A tryptophan sits one place from the end of the target chain, next to a phenylalanine, forming an aromatic patch at one edge of the site. The target is a bacterial cupin type-2 domain-containing protein, and the binder is a 93-residue minibinder. Nothing here comes from experiment: the structures and the effects on binding are all computed predictions.

Target sequence: MHKEAAMRRPLNFRPVGIPLGMIGTQVLSAQQTPLKVALLLQTDVVGMEGKEVVVQFSELAPRATSGKHSHPGHEVAYVLEGSGTRDIEGMPPVTARAGDVFYIPSRKVHETKNASTTDPLKLLVFRIHEKGQPITVRIEDLYFWK

Starting binder: SIPAEIEALFKKIRDSFGENLKNDMKMLETAIDKLEKLYKENGYDNPKYKKQIKDFRKALKKIKKLDKEEQKKLLKELVMKVKQAYNSVYYSV

Co-folded model of the target and the binder:
């Protein structure tokens, strides 16, 4: 029994696809691109068959979120500009600003949020992925056909 | 998160799926075309991404030749694979 009760939060899942003008990220992002990505590097890892390293620039528009998802790989993100909140399942949310670093363990469900109404959140993201698997798994996709 | 235009396209595929399989396949082809454009615009120019797009199109072509029940089954799988490719871009943080 290694889990501390204090590390587990009552989950306040964001209501995904809440309508509404309807909320949900769908309506708010109808007229804007909420996330910009530029792939800076992707290459096989010498000496580690079946793995790839990825480096990317990511920009979340004001009030955008990434939505809940996971990766088959460890992620480290350095905040270049702005501030954001990273919510990792089973852990307290963490807020980071320029100069700070997020770490997301492989396969942990997480979400990044930019609560600023005016400023973008800009990140330099590093991941080492297992190849041959979906790189990103969105939680709502588990129920897409249901 | 995925832009609303793309979310709406997948929602439309889901909500009307199976009513007209030719329309379903046409909408998925549009999603693949837009994914290819997204890759070009965001630095996804490694040959593996071009191969992925080619493989999606090849799979769709093969599905068109199958009976309707196999089309439904395999098209659902392909829809999810194409959607996952968008996720790798837009849900990367």
């Amino acid at each position: 029994m290694h889990k501390e009760a204090a590390m587990r939060r009552p989950l306040n899942f964001r209501p995904v696809g809440i309508p509404l003008g309807m909320i949900g990220t769908q309506v708010l992002s109808a007229q804007q691109t909420p996330l910009k990505v530029a792939l800076l590097l992707q290459t096989d890892v010498v000496g580690m068959e079946g793995k790839e390293v990825v480096v990317q620039f990511s920009e979340l528009a004001p009030r955008a979120t990434s939505g809940k998802h996971s990766h088959p790989g460890h992620e480290v993100a350095y905040v270049l500009e702005g501030s954001g909140t990273r919510d990792i399942e089973g852990m307290p949310p963490v807020t980071a600003r320029a100069g700070d670093v997020f770490y997301i363990p492989s396969r942990k469900v997480h979400e990044t949020k930019n609560a600023s109404t005016t400023d973008p959140l800009k990140l330099l993201v590093f991941r080492i992925h297992e190849k041959g698997q979906p790189i990103t798994v969105r939680i709502e996709d588990l129920y897409f056909w249901k | 998160s995925i832009p609303a235009e793309i979310e709406a396209l997948f929602k439309k595929i889901r909500d009307s799926f199976g009513e007209n399989l030719k329309n379903d396949m046409k909408m998925l082809e549009t999603a693949i075309d837009k994914l290819e454009k997204l890759y070009k615009e965001n630095g996804y120019d490694n040959p593996k991404y071009k191969k992925q797009i080619k493989d999606f199109r090849k799979a769709l072509k093969k599905i068109k030749k199958l009976d309707k029940e196999e089309q439904k089954k395999l098209l659902k799988e392909l829809v999810m694979k194409v959607k996952q490719a968008y996720n790798s871009v837009y849900y990367s943080v």

In the starting model, binder residues F10, R14 and F17, with K76, V79, M80 and K83 of helix 4, surround target F144 and W145. The binder loop carrying N42 and Y44 runs along the target strand at V37 and L39. The binder's tail, Y91 to V93, reaches among target Q56, S66, H69 and T112. Each mutant is made from and compared with the best design so far, the incumbent.

The first mutant combines R14K in helix 1 with Y90M at the end of helix 4, and is predicted to bind far more tightly. The arginine lay against target F144 and W145, while the lysine keeps only F144 and adds a hydrogen bond to its backbone. The tyrosine rested on target L35, whereas the methionine just grazes L35 and V37. Nearby, binder N87 and S92 gain contacts with target T136. A slimmer side chain at position 90 may let the tail settle, but neither substitution can be credited alone. Both are carried forward.

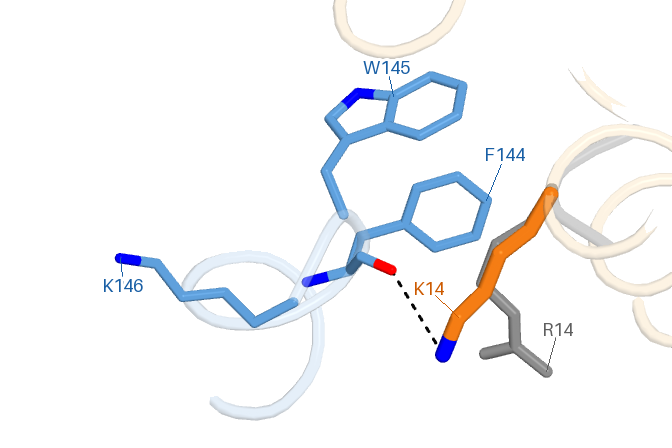
R14K beside target F144, W145 and K146, with the old side chain in gray, the new one in orange and target residues in blue. The close-ups each come from a single predicted structure, whose polar contacts are dashed; only those that persist from model to model count as bonds in the text.

V79Y and V89Y, both in helix 4, are predicted to destabilize the complex severely. Position 79 meets target W145 with either side chain. At position 89, the valine's backbone hydrogen bond to target V37 gives way to a glancing contact, which suggests that a tyrosine is too bulky to let the two backbones approach.

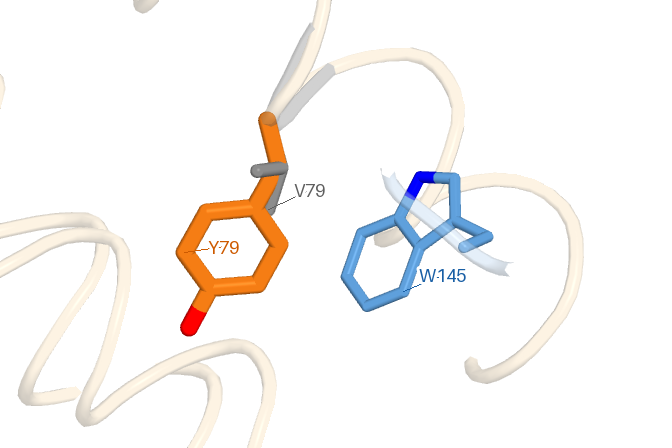
V79Y and target W145, with the old binder laid onto the new pose.

M80K in helix 4 with V93Q at the tip of the tail is predicted to be tolerated, with about the same binding. The lysine gives up the methionine's contacts with target D141, F144 and W145. The glutamine hydrogen bonds to target S58, and its backbone gains bonds to target H110 and T112. A loss at one site may offset a gain at the other. The incumbent stays.

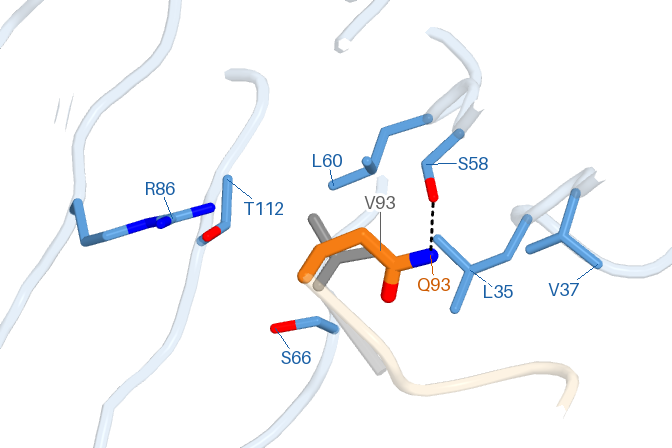
V93Q among target L35, S58, L60, S66 and T112.

With F10I in helix 1 and S92N in the tail, the design is less likely to bind, by the model. The isoleucine does not sustain the phenylalanine's contact with target F144. The asparagine abandons the serine's hydrogen bonds to target Q56 for partners including S66 and H69, and the binder adopts a different pose. The new bonds apparently do not make up for what is lost.

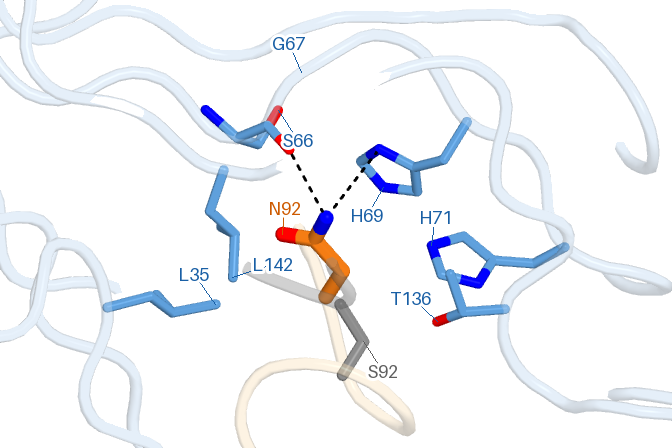
S92N with target S66, H69, H71, T136 and L142.

The next mutant places V79W and S88F in helix 4 and is predicted to bind much more weakly. Unlike the valine, the tryptophan has no stable contact with target W145. The serine lightly touched target V37, I135 and T136, while the phenylalanine lies against T33, P34 and L35 in a changed pose. The large rings probably do not fit the original arrangement.

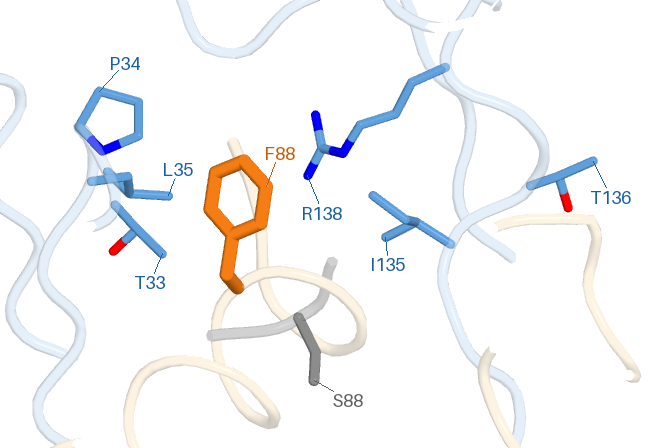
S88F with target T33, P34, L35, I135 and T136.

N42P in the loop and V93H in the tail are together predicted to improve binding. Proline has no backbone NH, and position 42 loses its backbone hydrogen bond to target L39. The loop instead pairs through G43 with target V37 and A38, while binder Y44 bonds to the backbone of target L35. The histidine retains the valine's contacts with target L35, S58 and L60, extends to V37 and E59, and hydrogen bonds to S58. A polar ring plausibly suits this partly hydrophobic, partly polar pocket, though its effect is not isolated. This mutant becomes the incumbent.

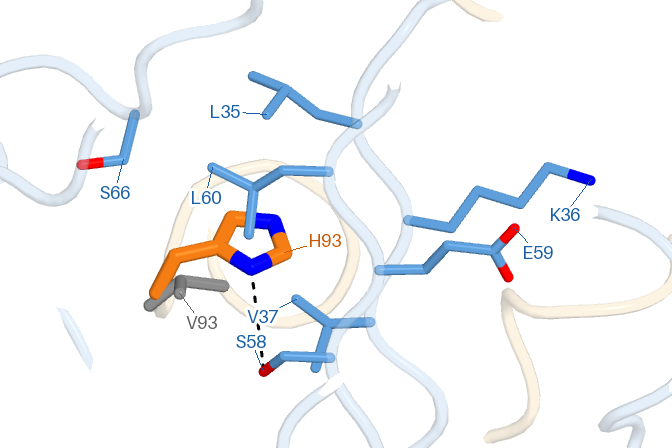
V93H among target L35, V37, S58, E59, L60 and S66.

Pairing F10H in helix 1 with K48I in the loop makes the design far less likely to bind, by the model. The phenylalanine lay against target F144 and the lysine against target Q42. The mutant cannot be placed reliably, so its contacts are unknown. A more polar ring may be a poor partner for F144, and isoleucine a poor one for a glutamine.

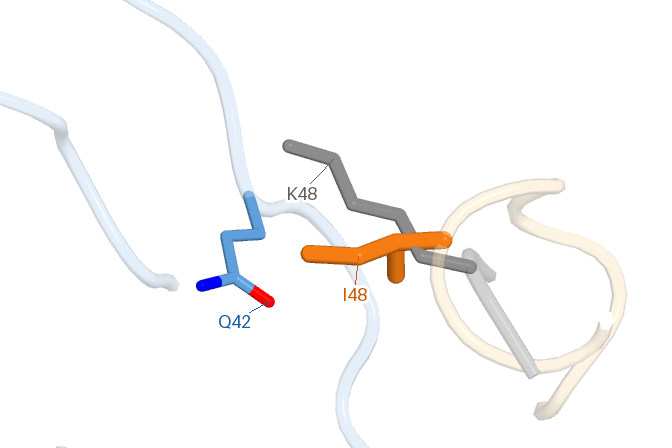
K48I and target Q42, with the mutant laid onto the earlier design's pose.

I13L in helix 1 with P47L in the loop is predicted to be very damaging. The direct contacts do not explain this, since position 13 still skims target W145 and position 47 still rests on target L39. However, binder G43 and Y44 lose their hydrogen bonds to the target strand, so the rigid proline may help shape the loop.

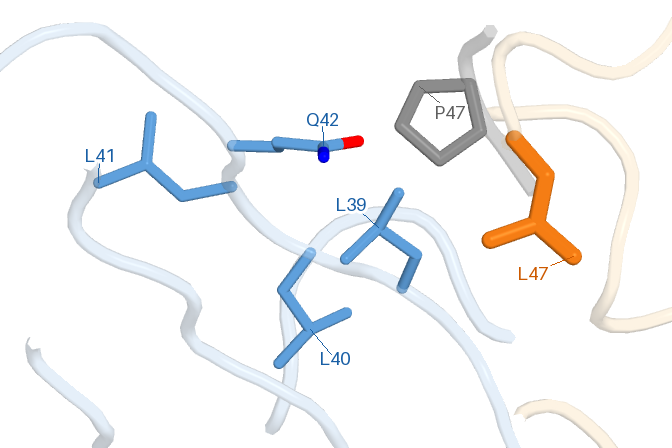
P47L beside target L39, L40, L41 and Q42.

For the helix 4 neighbours N87Y and S88I, the prediction is much weaker binding. The asparagine lay along target R138 and hydrogen bonded to D141, while the serine met target I135. No dependable pose emerges for the mutant. This turn of helix may sit too close to the target to accept larger, less polar side chains.

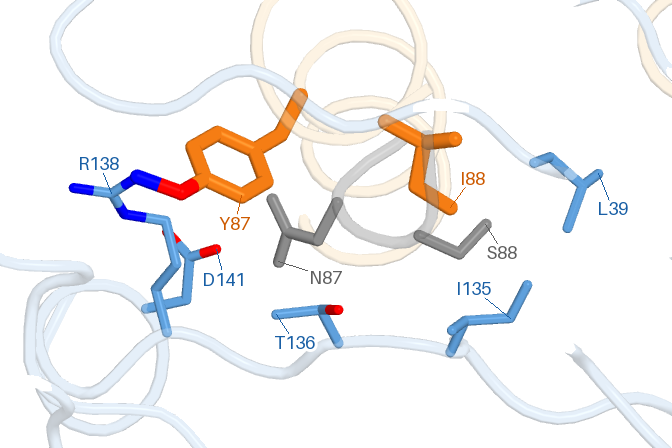
N87Y and S88I with target I135, T136, R138 and D141.

N87Y appears again with V89Q, also in helix 4, and the pair is predicted to impair binding greatly. The valine touched target L39 and shared a backbone hydrogen bond with V37; the mutant's placement is too uncertain to read. N87Y is the common suspect in these two mutants, although it is never tested alone.

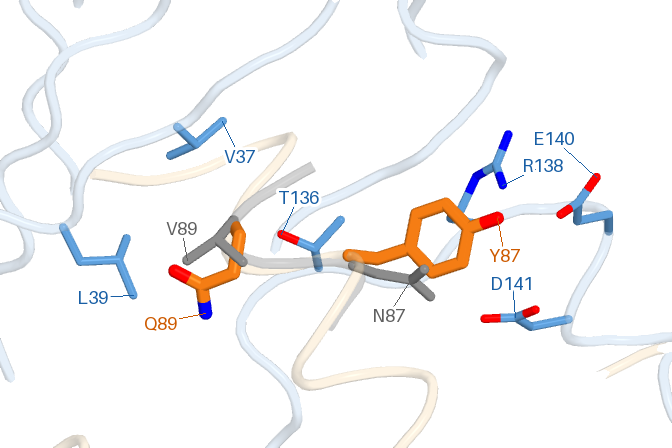
N87Y and V89Q near target V37, L39, R138 and D141, with the mutant laid onto the earlier design's pose.

K14M in helix 1 and P42M in the loop are predicted to destabilize the complex sharply. Position 14 keeps its contact with target F144 but loses its charge. Binder M42 meets target V37 and restores the backbone bond to L39, while the pose shifts and binder G43 and Y44 lose their bonds to that strand. The contacts do not reveal which substitution costs more.

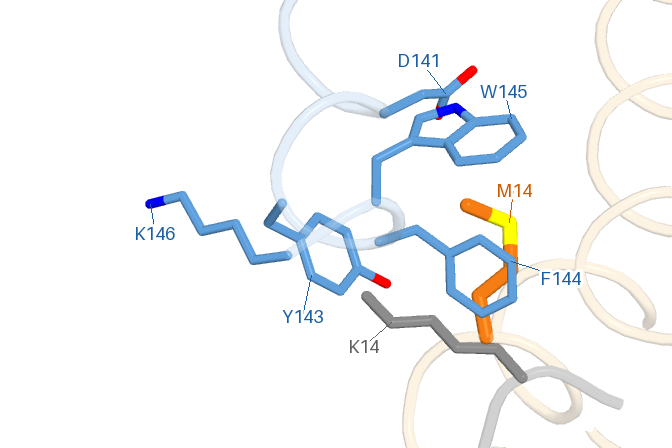
K14M with target D141, Y143, F144, W145 and K146.

A mutant with F17L, just beyond helix 1, and K83R in helix 4 is predicted to bind more weakly. The leucine still meets target W145, and the arginine keeps the lysine's salt bridges to target E140 and D141, so the local contacts offer little explanation. Leucine may cover the tryptophan less well than a ring does, and binder G43 and Y44 again lose their strand hydrogen bonds.

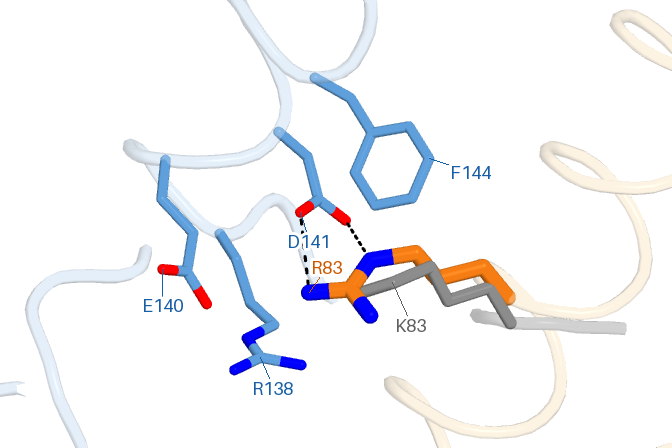
K83R with target R138, E140, D141 and F144.

Y44E in the loop and K83L in helix 4 leave the design much less likely to bind, by the model. The glutamate finds no lasting partner, whereas the tyrosine engaged target T33, L35 and K36. The leucine still touches target D141 and F144 but cannot form salt bridges with E140 and D141. The pose shifts, and either loss could be responsible.

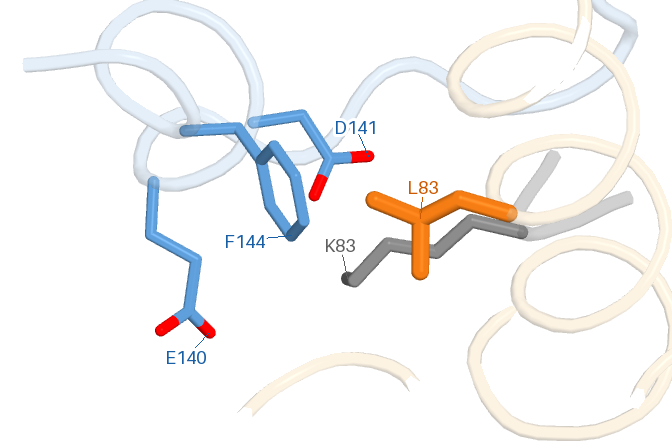
K83L with target E140, D141 and F144.

The loop substitutions P42A and N46A leave predicted binding essentially unchanged. Binder A42 touches target V37 and bonds to the L39 backbone, while position 46 leaves L39 and only brushes target Q42. The pose shifts, and binder G43 and Y44 lose their strand hydrogen bonds, with Y44 turning to target L39 and Q56. The loop thus seems to have more than one workable arrangement, and losing those bonds cannot by itself explain other mutants' setbacks. The incumbent is retained.

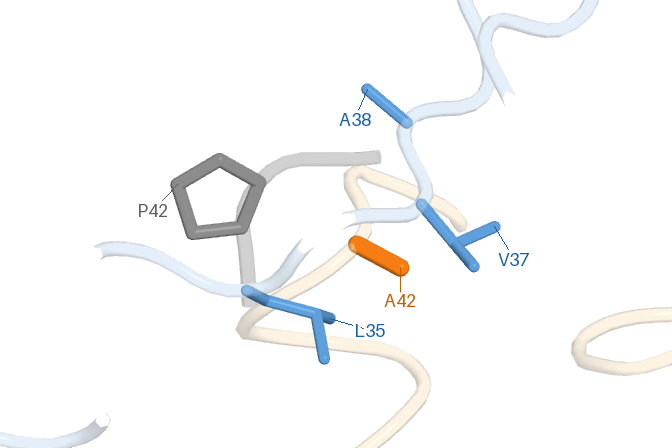
P42A near target L35, V37 and A38, with the old binder laid onto the new pose.

F17G after helix 1, together with S92N in the tail, is predicted to be highly damaging. The phenylalanine covered target W145, and the serine touched target V37 while hydrogen bonding to Q56, R127 and T136. The model settles on no clear pose. Glycine removes the ring altogether, and asparagine may crowd the serine's space.

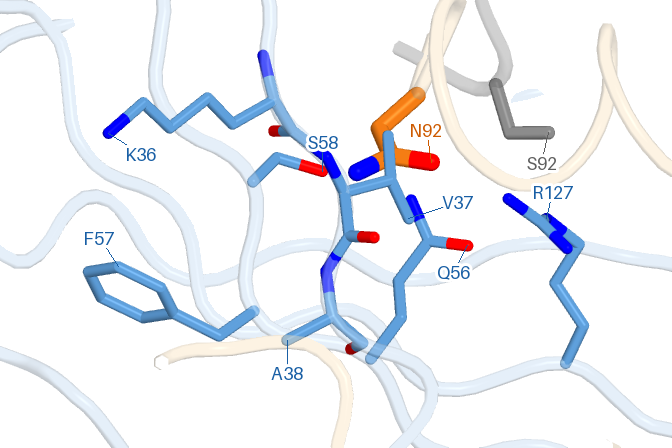
S92N near target V37, Q56, S58 and R127, with the mutant laid onto the earlier design's pose.

Y44L and D45S, adjacent in the loop, are predicted to impair binding. The leucine preserves contact with target T33 and K36 but has no hydroxyl to offer the L35 backbone. The serine keeps the aspartate's contacts with target A38 and L39 and adds a backbone bond to V37, as binder G43 loses its own. The missing tyrosine hydrogen bond may be part of the cost.

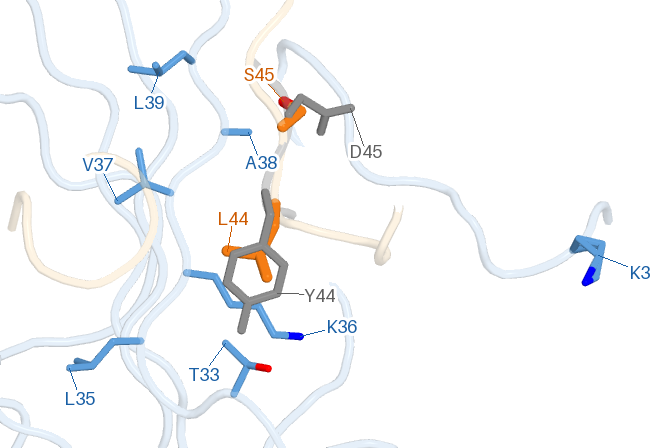
Y44L and D45S along target T33, L35, K36, V37, A38 and L39.

Combining Y44F in the loop with H93N in the tail gives far weaker predicted binding. The phenylalanine lacks the tyrosine's hydrogen bond and makes only faint contact with target L35 and V37. The asparagine keeps the histidine's hydrogen bonds to target S58, H69 and T112 but loses its packing. This suggests that filling the pocket matters, although position 44 may share the blame.

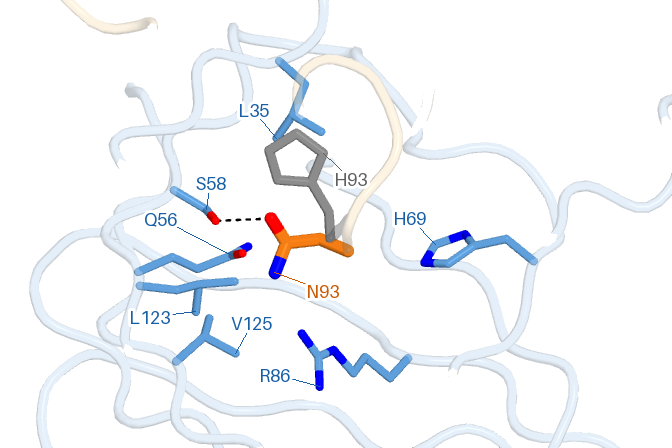
H93N among target L35, Q56, S58, H69 and L123.

Y44I in the loop with V89I in helix 4 is predicted to destabilize the complex. Position 44 trades target T33, L35 and K36 for V37. Position 89 loses its backbone bond to target V37 and its contact with L39, merely grazing P34 and V37. Even one extra carbon may be awkward against this strand.

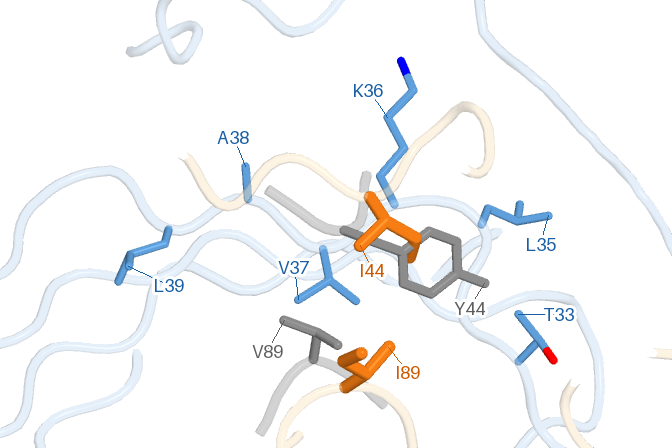
Y44I and V89I with target T33, L35, K36, V37 and L39.

With K14L in helix 1 and S92L in the tail, binding is far less likely, by the model. The lysine lay against target F144, and the serine side chain hydrogen bonded to target T136. No trustworthy pose is available for the mutant. Leucine cannot make that bond and may be too large for position 92, while the lost charge at position 14 may also count.

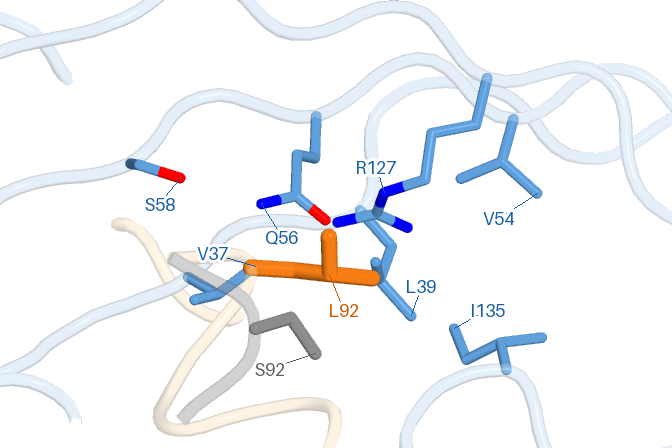
S92L near target V37, Q56, R127 and I135, with the mutant laid onto the earlier design's pose.

The best design overall carries R14K, N42P, Y90M and V93H. It is predicted to bind far more tightly than the starting binder, and its interface is modelled with confidence.

Final binder: SIPAEIEALFKKIKDSFGENLKNDMKMLETAIDKLEKLYKEPGYDNPKYKKQIKDFRKALKKIKKLDKEEQKKLLKELVMKVKQAYNSVMYSH

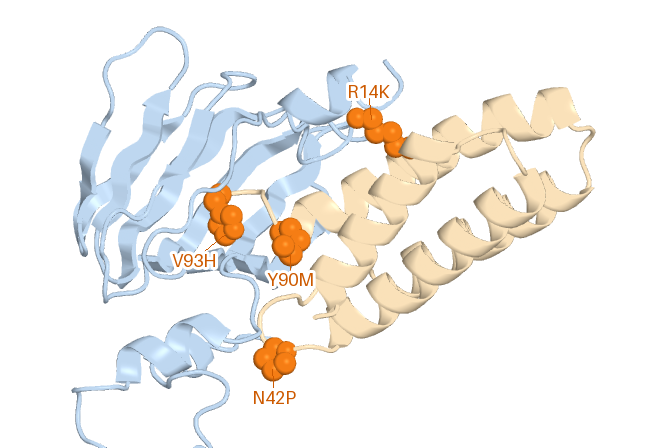
The whole final complex, with the target in pale blue, the binder in pale orange and side chains that differ from the start as orange spheres.

Because the substitutions come in pairs, the preferences at single positions are inferences. Around target F144 and W145, the predictions favor aromatic binder residues F10 and F17 and a compact V79, with lysine at position 14. Beside that patch, they favor binder K83 against target E140 and D141, and small polar side chains at binder positions 87 and 88. Along the target strand from L35 to L39, they favor backbone pairing, with binder Y44, P47 and V89 preserved, while positions 42 and 46 allow some latitude. In the tail, they favor methionine at 90, a small serine at 92 and a histidine at 93 that both fills its pocket and hydrogen bonds to target S58. The changes to avoid, by the model, are added bulk at binder positions 79, 87 to 89 and 92, hydrophobic replacements for K14 or K83, and the loss of F10, F17 or Y44.